Editing a nanobody against the endopeptidase CwlK

The starting design is a nanobody of 124 residues, modelled against CwlK, a peptidoglycan L-alanyl-D-glutamate endopeptidase.

Target sequence: MDKVTQDRIKLLHPKVRDEVSKIVNEANNLLTKHSQIRIVQGLRTIEEQNDLYAQGRTKQGKKVTNAKGGSSFHNYGLAVDFCLLIDDKEISWNMAKDYDEDGKADWTEVVEVFKKYGWEWGGNWSSIKDYPHFQKTFGYTWQKLLDKYNKSDFISGTKYVNI

Starting design: QVQLQESGGGLVQAGGSLRLSCAASGRISRDYIIGWFRQAPGKEREFVAAVLLIDGSTYYADSVKGRFTISRDNAKNTVFLQMNSLKPEDTAVYYCAGVLASLFPRGSYGGLYWGKGTQVTVSS

The predicted pose of the binder on its target:
Amino acid sequence: MDKVTQDRIKLLHPKVRDEVSKIVNEANNLLTKHSQIRIVQGLRTIEEQNDLYAQGRTKQGKKVTNAKGGSSFHNYGLAVDFCLLIDDKEISWNMAKDYDEDGKADWTEVVEVFKKYGWEWGGNWSSIKDYPHFQKTFGYTWQKLLDKYNKSDFISGTKYVNI
Amino acid sequence: QVQLQESGGGLVQAGGSLRLSCAASGRISRDYIIGWFRQAPGKEREFVAAVLLIDGSTYYADSVKGRFTISRDNAKNTVFLQMNSLKPEDTAVYYCAGVLASLFPRGSYGGLYWGKGTQVTVSS
């Protein structure tokens, strides 16, 4: 597991950190030759999301998102986006490439491991698809999680919502 | 606000080399990529190469792989594109851009940092 991925896993919601680490290690064992998982985005705090939303509205620049802070499972550390890291040097979003030459696309192998652990894949969404994205909701909507956040319903000493 | 400034364009014969620079005038989060894009007359802007600021990992378009090398100098807040074995088809305005890495595969480049461009002309 590369250092960037390790550091990003440590910032996820405490309830999912060990499971994501296990998923990444299991998926990397399937991808043994040239490729491994790179977590590109884990936690994006509500404050960070609001800063992105403000760009091109109340701050200078062009709009980069229509999502306000709290409307993404990334804001609660319950989602990850991934890409492939090739030979510790290149990154790839090539969903069809079989880098380990085992007859199956590496992207598909990663998706299967996340799904095995009960994670929701953005590639299965009926409207806008998000093929790098996985989330584990524990039965909550983002609206419910935001309500907990606004009521300061946190794990003691943190800003992770109690779930 | 961060500004990006491209330099190093010019006229070169086919088979020649050029080195482009992209200097940032402010701090960019390590969660960003800095990428090079190009636009030939009458064509859409296309991706060329990118580098992740967090660890220096690279990404290349197939059309330039093996000929172009992207690199960075963190001390000078600068990204470079070394272009070797240039072809007339590489003639374009080259733009430097900063994009959140998580947004890059979704095509959501709007509102992120863009330079003004530098002309590269490759003569046969």

All structures and effects described here come from computation, not from experiment. Residues are numbered sequentially along each chain, without an antibody numbering scheme.

All three binding loops meet the target. In CDR1, Asp31 forms a salt bridge with target Arg8. In CDR2, Ile54 and Asp55 rest against target Val4, Asp55 pairs with target Arg38, Leu52 meets target Ile91, and Tyr59 lies across target Ile91, Ser92 and Trp93. The Thr58 backbone hydrogen-bonds to a target strand at Lys89 and Ile91, while framework Lys65 pairs with target Glu90. CDR3 reaches target Gln41, Arg44, Leu52, Trp93, Asp130 and Pro132. Each round edits the best binder so far, called the reference.

1. Once isoleucine 54 is changed to phenylalanine, the binder is predicted to grip the target far more loosely than the reference does. Ile54 sits against Val4 on a target helix, whereas the variant cannot be placed reliably. An aromatic ring may be too bulky here, although no dependable structure shows this. The edit is dropped.

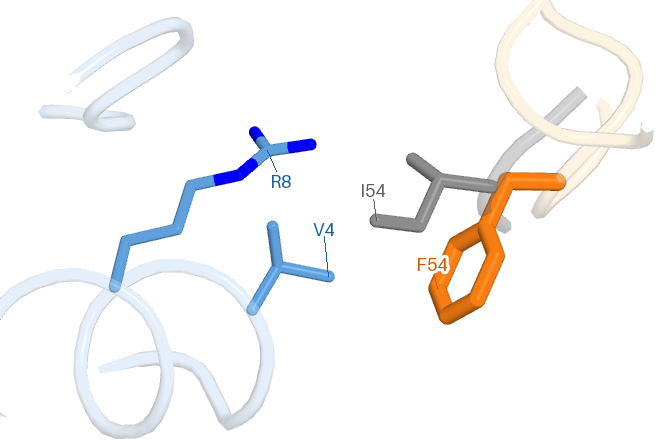
Isoleucine 54 to phenylalanine near target Val4 and Arg8, with the old side chain gray, the new one orange and target residues blue. The close-ups each come from a single predicted structure, whose polar contacts are dashed; the text counts only contacts that most of the models share.

2. Engineered into the reference, leucine 100 to arginine and phenylalanine 104 to leucine greatly loosen predicted binding. The original side chains make hydrophobic contacts with target Leu52 and Trp93, respectively. One edit adds charge and the other removes a ring, so either could spoil that packing, but the variant's position is too uncertain to tell. Neither is kept.

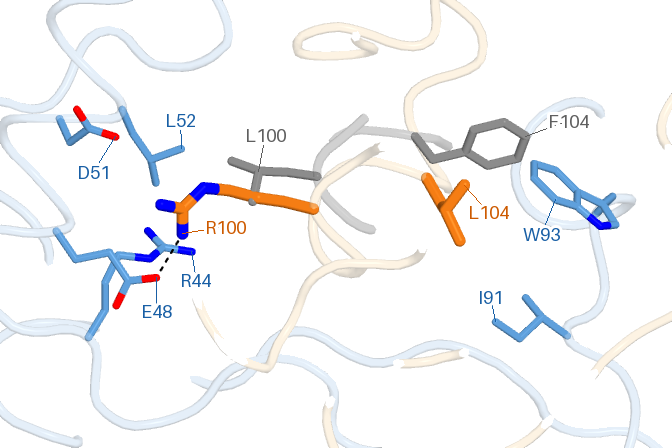
Leucine 100 to arginine and phenylalanine 104 to leucine, near target Leu52 and Trp93.

3. Predicted affinity after aspartate 31 to tryptophan and aspartate 55 to tyrosine is sharply reduced. The aspartates pair with target Arg8 and Arg38, and neutral aromatics cannot replace those salt bridges. No trustworthy binding arrangement emerges, and the reference stands.

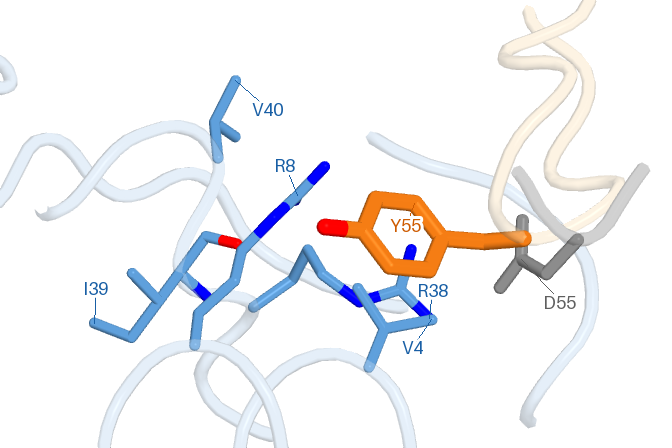
Aspartate 55 to tyrosine, overlaid on the earlier design's pose near target Val4 and Arg38.

4. With threonine 58 changed to asparagine and arginine 106 to lysine, the binder is expected to hold the target more tightly. Asn58 keeps the backbone hydrogen bonds to target Lys89 and Ile91, and Lys106 keeps the salt bridge to target Asp130. Binder Tyr59 loses its contact with target Trp93, so the contacts do not explain the gain. Both edits enter the reference.

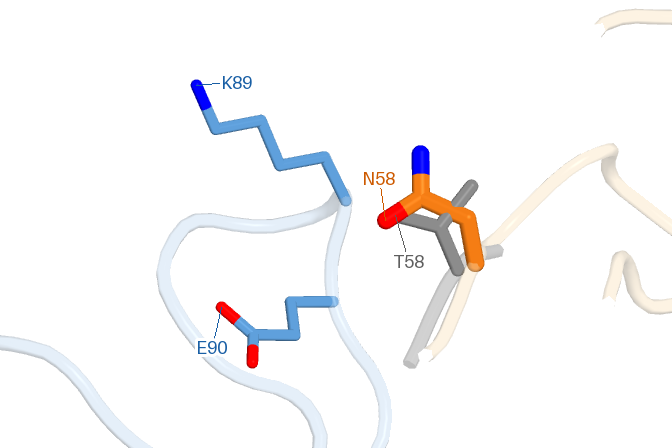
Threonine 58 to asparagine, beside target Lys89 and Glu90.

5. Introducing aspartate 31 to isoleucine, leucine 52 to valine and phenylalanine 104 to tyrosine greatly weakens modelled binding. The edits remove the charge facing target Arg8, shorten the side chain against target Ile91 and add a hydroxyl near target Trp93. The complex cannot be modelled with confidence, and the three effects cannot be separated. All are discarded.

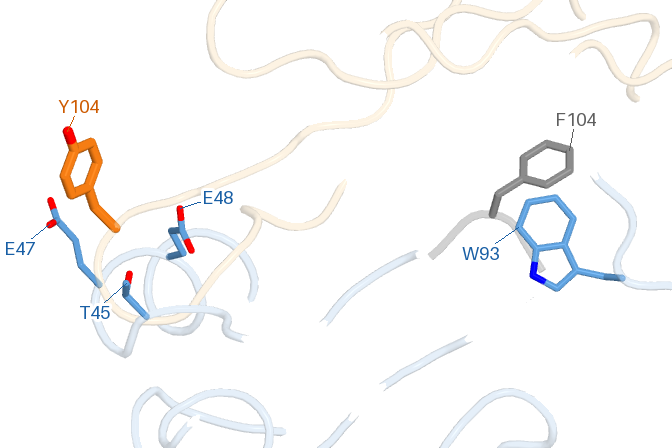
Phenylalanine 104 to tyrosine, overlaid on the earlier design's pose with target Glu48 and Trp93.

6. Computed affinity after leucine 52 to threonine and serine 102 to proline is essentially unchanged. Thr52 still meets target Ile91. Pro102 gives up serine's hydrogen bond to target Arg44 but lies against target Val40 as well as Gln41, so packing may compensate for the lost bond. The reference is retained.

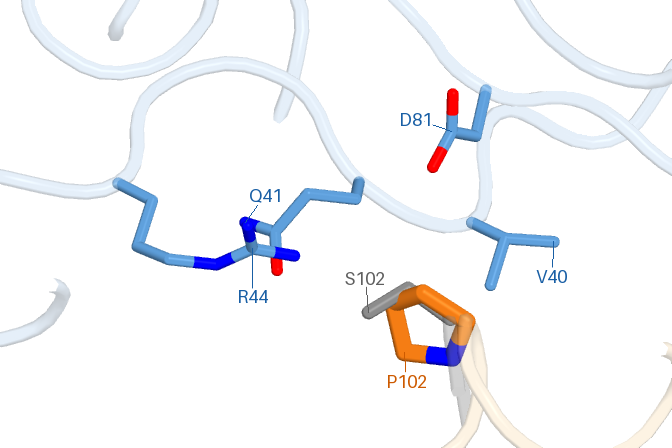
Serine 102 to proline, among target Val40, Gln41, Arg44 and Asp81.

7. Once serine 102 is changed to glycine, the predicted grip is looser. The hydrogen bond to target Arg44 disappears, and Gly102 only grazes target Gln41 and Asp81, although binder Lys106 gains packing against target Asp130. Since proline is tolerated without that bond, lost side-chain contact or added flexibility is the likelier cause. Serine stays.

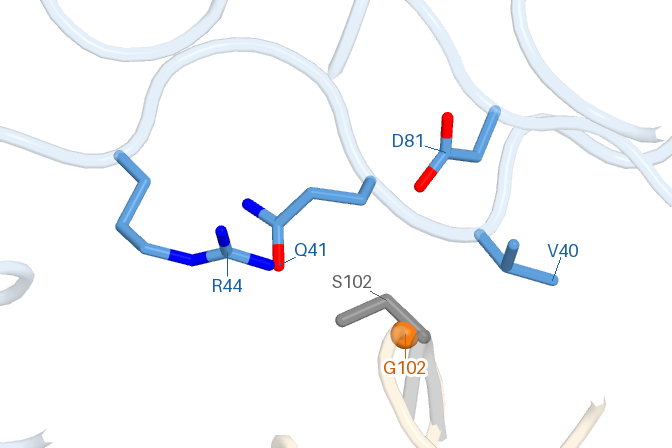
Serine 102 to glycine, with target Gln41, Arg44 and Asp81.

8. Engineered into the reference, aspartate 55 to phenylalanine severely loosens predicted binding. Asp55 touches target Val4 and pairs with target Arg38, whereas the variant finds no convincing placement. This lone edit shows that the position matters, probably because a small acid suits the arginine as a large neutral ring cannot. Aspartate stays.

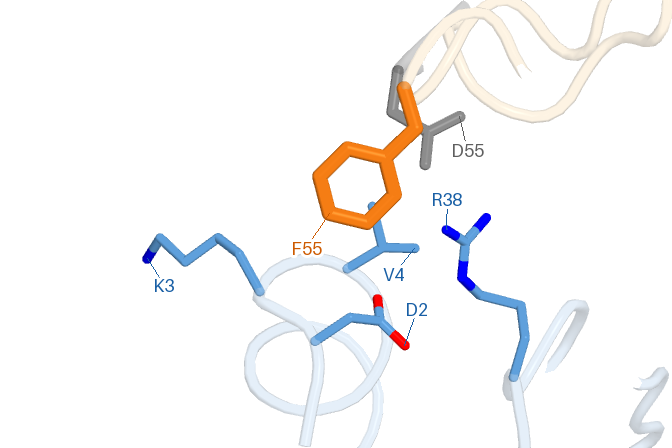
Aspartate 55 to phenylalanine, near target Asp2, Val4 and Arg38.

9. Modelled affinity after arginine 30 to serine and asparagine 58 to threonine is about the same. Neither residue at position 30 makes a lasting target contact. Thr58 keeps the strand pairing and adds a hydrogen bond to the backbone of target Lys89, and binder Tyr59 regains target Trp93. These contacts bring no net advantage, and the reference remains.

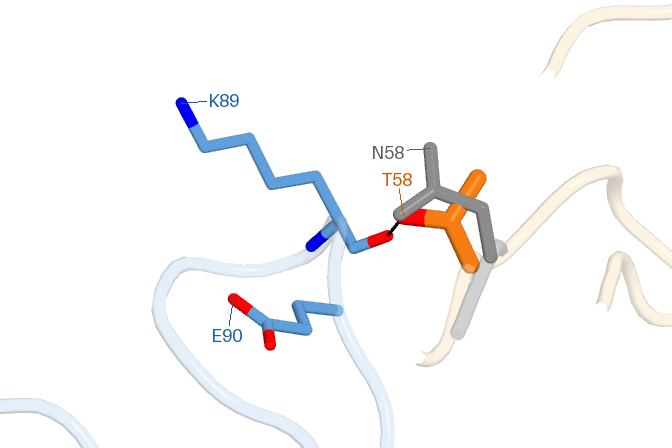
Asparagine 58 to threonine, beside target Lys89 and Glu90.

10. With serine 57 changed to alanine, asparagine 58 to threonine and proline 105 to glycine, the binder is predicted to grip more tightly. Position 57 stays in light contact, and Thr58 preserves the strand pairing. Gly105 only brushes target Trp93, where proline packed, but binder Tyr59 regains that ring and binder Lys106 settles against target Asp130 and Pro132. Glycine may let CDR3 adjust, though no single edit can be credited. All three are carried forward.

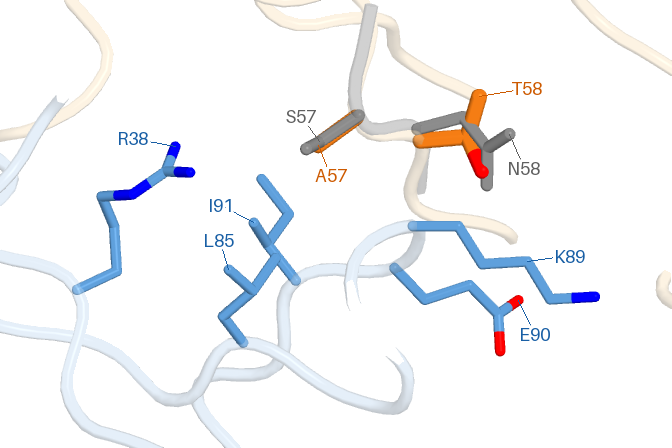
Asparagine 58 to threonine and serine 57 to alanine, near target Leu85, Lys89 and Ile91.

11. Together, leucine 52 to isoleucine, aspartate 55 to glutamate and glycine 110 to lysine greatly weaken computed binding. In the reference, Leu52 meets target Ile91, Asp55 pairs with target Arg38 and Gly110 skims target Val64. Altered branching, a longer acid or lysine's bulk could each disturb the fit, but no reliable complex is available to distinguish them. None is adopted.

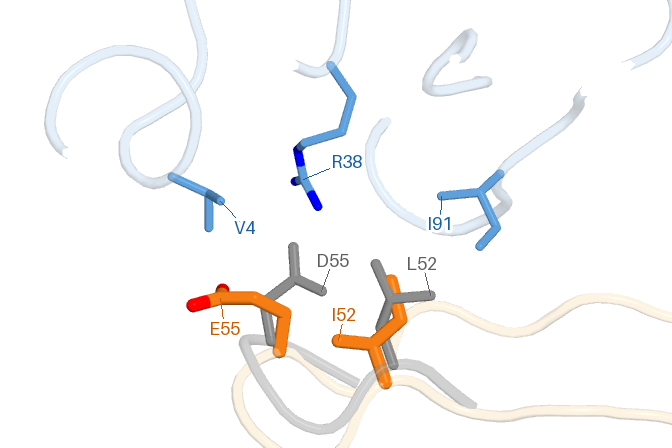
Aspartate 55 to glutamate and leucine 52 to isoleucine, overlaid on the earlier design's pose with target Val4, Arg38 and Ile91.

12. Predicted affinity after isoleucine 54 to lysine and serine 102 to aspartate is much reduced. Lys54 still touches target Val4, but binder Leu52 loses target Ile91. Asp102 forms a salt bridge with target Arg44 while also pressing against target Asp81. Repulsion between the acids may outweigh the new pairing, and the lysine may contribute to the loss. The reference stands.

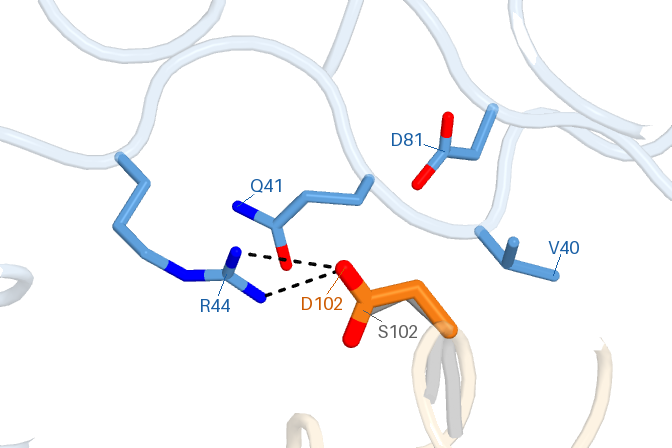
Serine 102 to aspartate, with target Gln41, Arg44 and Asp81.

13. Once aspartate 31 is changed to glutamine, leucine 52 to isoleucine and alanine 101 to tryptophan, the expected grip is far looser. Ile52 retains target Ile91, and Trp101 spreads over target Val4, Arg8, Arg38, Val40 and Trp93, where alanine made little contact. However, the salt bridge to target Arg8 is gone, and binder Asp55 now lies near the like charge of target Asp2. The added packing apparently cannot offset these changes, and the edits are dropped.

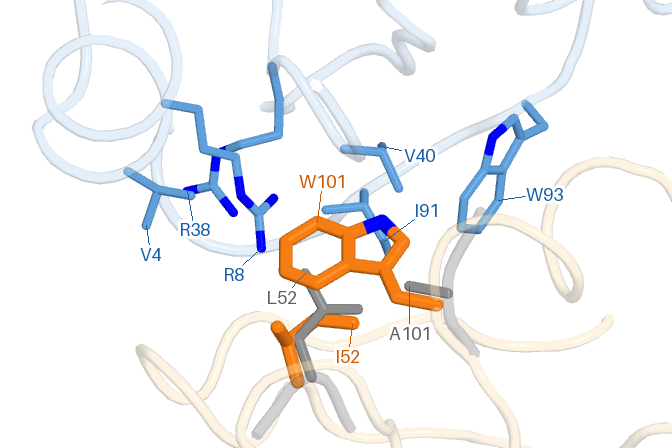
Alanine 101 to tryptophan and leucine 52 to isoleucine, with target Arg8, Val40, Ile91 and Trp93.

14. Built into the reference, alanine 57 to tryptophan and glycine 105 to leucine sharply loosen modelled binding. Both replace light contacts with broad ones: Trp57 covers target Leu85 and Asp88 through Ile91, while Leu105 meets target Val40, Cys83, Trp93 and Pro132. Binder Asp55 loses target Val4, which suggests that the bulk shifts the binder's seating. Neither edit is kept.

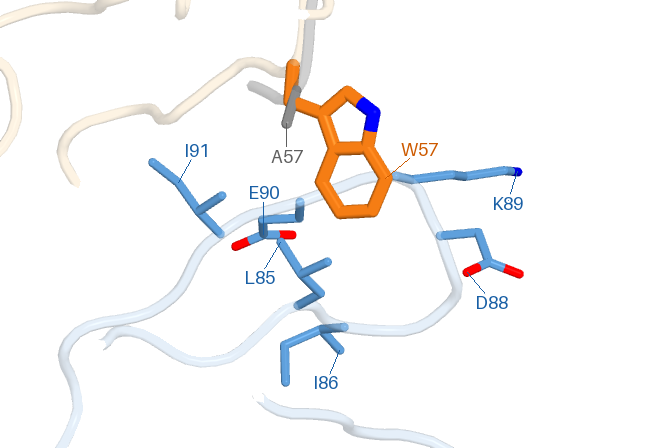
Alanine 57 to tryptophan, beside target Leu85, Asp88, Lys89 and Ile91.

15. Computed affinity after leucine 52 to serine and alanine 101 to phenylalanine is greatly reduced. Ser52 no longer reaches target Ile91. Phe101 lies against target Val40, Ile91 and Trp93, but binder Tyr59 loses that tryptophan. The new ring may displace useful contacts, or simply fail to make up for the missing leucine. The reference is unchanged.

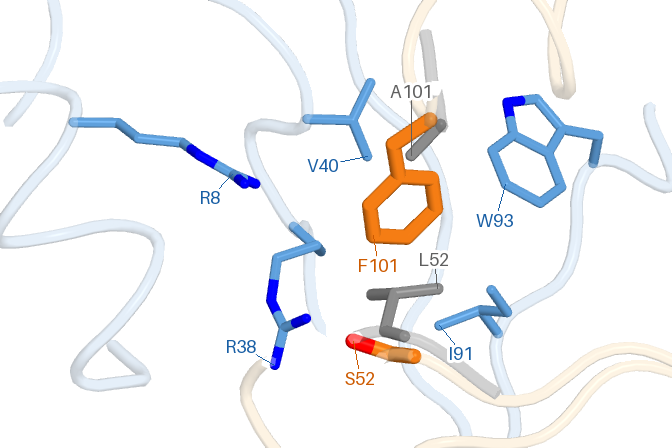
Alanine 101 to phenylalanine and leucine 52 to serine, near target Val40, Ile91 and Trp93.

16. With valine 99 changed to glycine, the binder is predicted to hold the target more tightly. Neither residue makes steady contact, so the effect is presumably indirect, perhaps through room for the loops to settle. Binder Ile33 now meets target Trp93, and binder Thr58 adds a hydrogen bond to the backbone of target Lys89. The gain comes even though binder Lys106 loses a salt bridge to target Asp81 and binder Arg27 approaches the like charge of target Lys59. This variant becomes the reference.

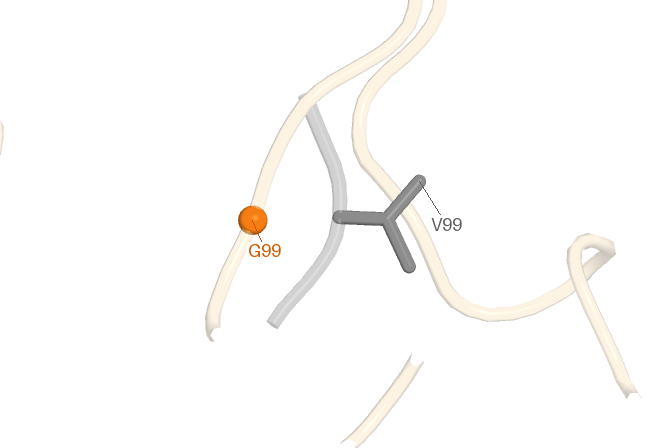
Valine 99 to glycine, with no target residue near enough to draw.

17. Introducing arginine 27 to asparagine, alanine 57 to tryptophan and threonine 58 to tyrosine weakens predicted binding. Asn27 removes the positive charge near target Lys59, and both aromatics lie along the target strand at Lys89 and Glu90. Tyr58 keeps the backbone pairing but lacks threonine's extra hydrogen bond. That loss, or crowding along the strand, may explain the result. The edits are set aside.

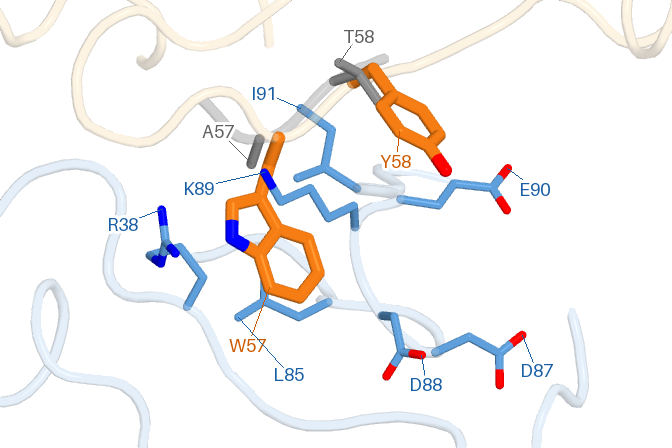
Alanine 57 to tryptophan and threonine 58 to tyrosine, beside target Leu85, Lys89, Glu90 and Ile91.

18. Modelled affinity after serine 102 to threonine and glycine 105 to arginine is reduced. Thr102 touches target Gln41 and hydrogen-bonds to target Asp81 instead of Arg44. Arg105 pairs with target Asp130 and leans on target Pro132. Elsewhere, binder Tyr113 gains target Gln55 while binder Thr58 loses its extra hydrogen bond, so the larger residues may shift the wider interface. The reference is retained.

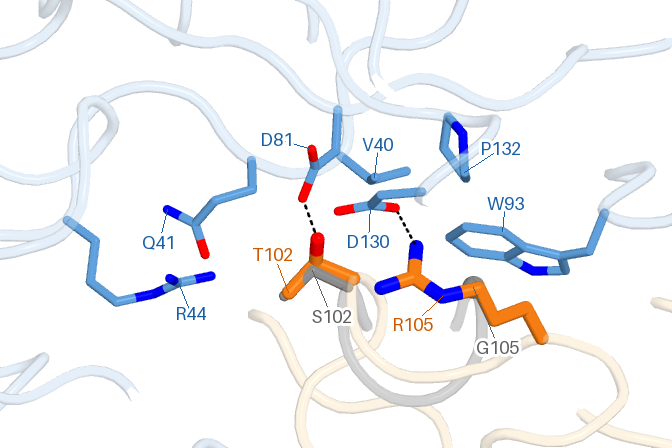
Serine 102 to threonine and glycine 105 to arginine, with target Arg44, Asp81, Asp130 and Pro132.

The best design is the one from round 16, which has a confidently modelled interface and is predicted to bind far better than the start. It carries serine 57 to alanine, valine 99 to glycine, proline 105 to glycine and arginine 106 to lysine, with position 58 back at its original threonine.

Final design: QVQLQESGGGLVQAGGSLRLSCAASGRISRDYIIGWFRQAPGKEREFVAAVLLIDGATYYADSVKGRFTISRDNAKNTVFLQMNSLKPEDTAVYYCAGGLASLFGKGSYGGLYWGKGTQVTVSS

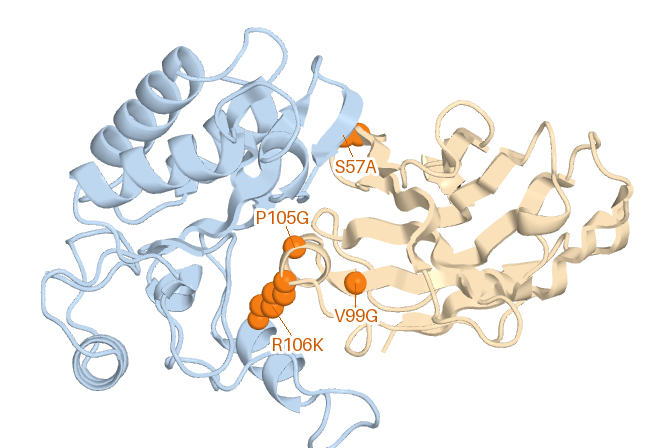
The final complex, with the target pale blue, the binder pale orange and side chains that differ from the start as orange spheres.

The predictions favor a binder with aspartates at positions 31 and 55, facing target Arg8 and Arg38; the evidence is most direct at 55. They also favor backbone pairing between position 58 and the target strand, where threonine can add a hydrogen bond. Medium-sized side chains at 52 and 54 cover target Ile91 and Val4, while binder Ile33, Tyr59 and Phe104 gather around target Trp93. Serine suits position 102 beside target Arg44, with proline apparently tolerated, and lysine at 106 suits the surface at target Asp130.

Elsewhere the predictions favor small residues: glycine at 99, and, on evidence from combined edits, alanine at 57 and 101 and glycine at 105. They disfavor phenylalanine at 54 or 55, glycine at 102, and combinations that put an acid beside target Asp81. Every variant with a bulky residue at 57, 101 or 105 makes new contacts yet loses predicted affinity, so the models favor leaving the loops room to seat over filling that space.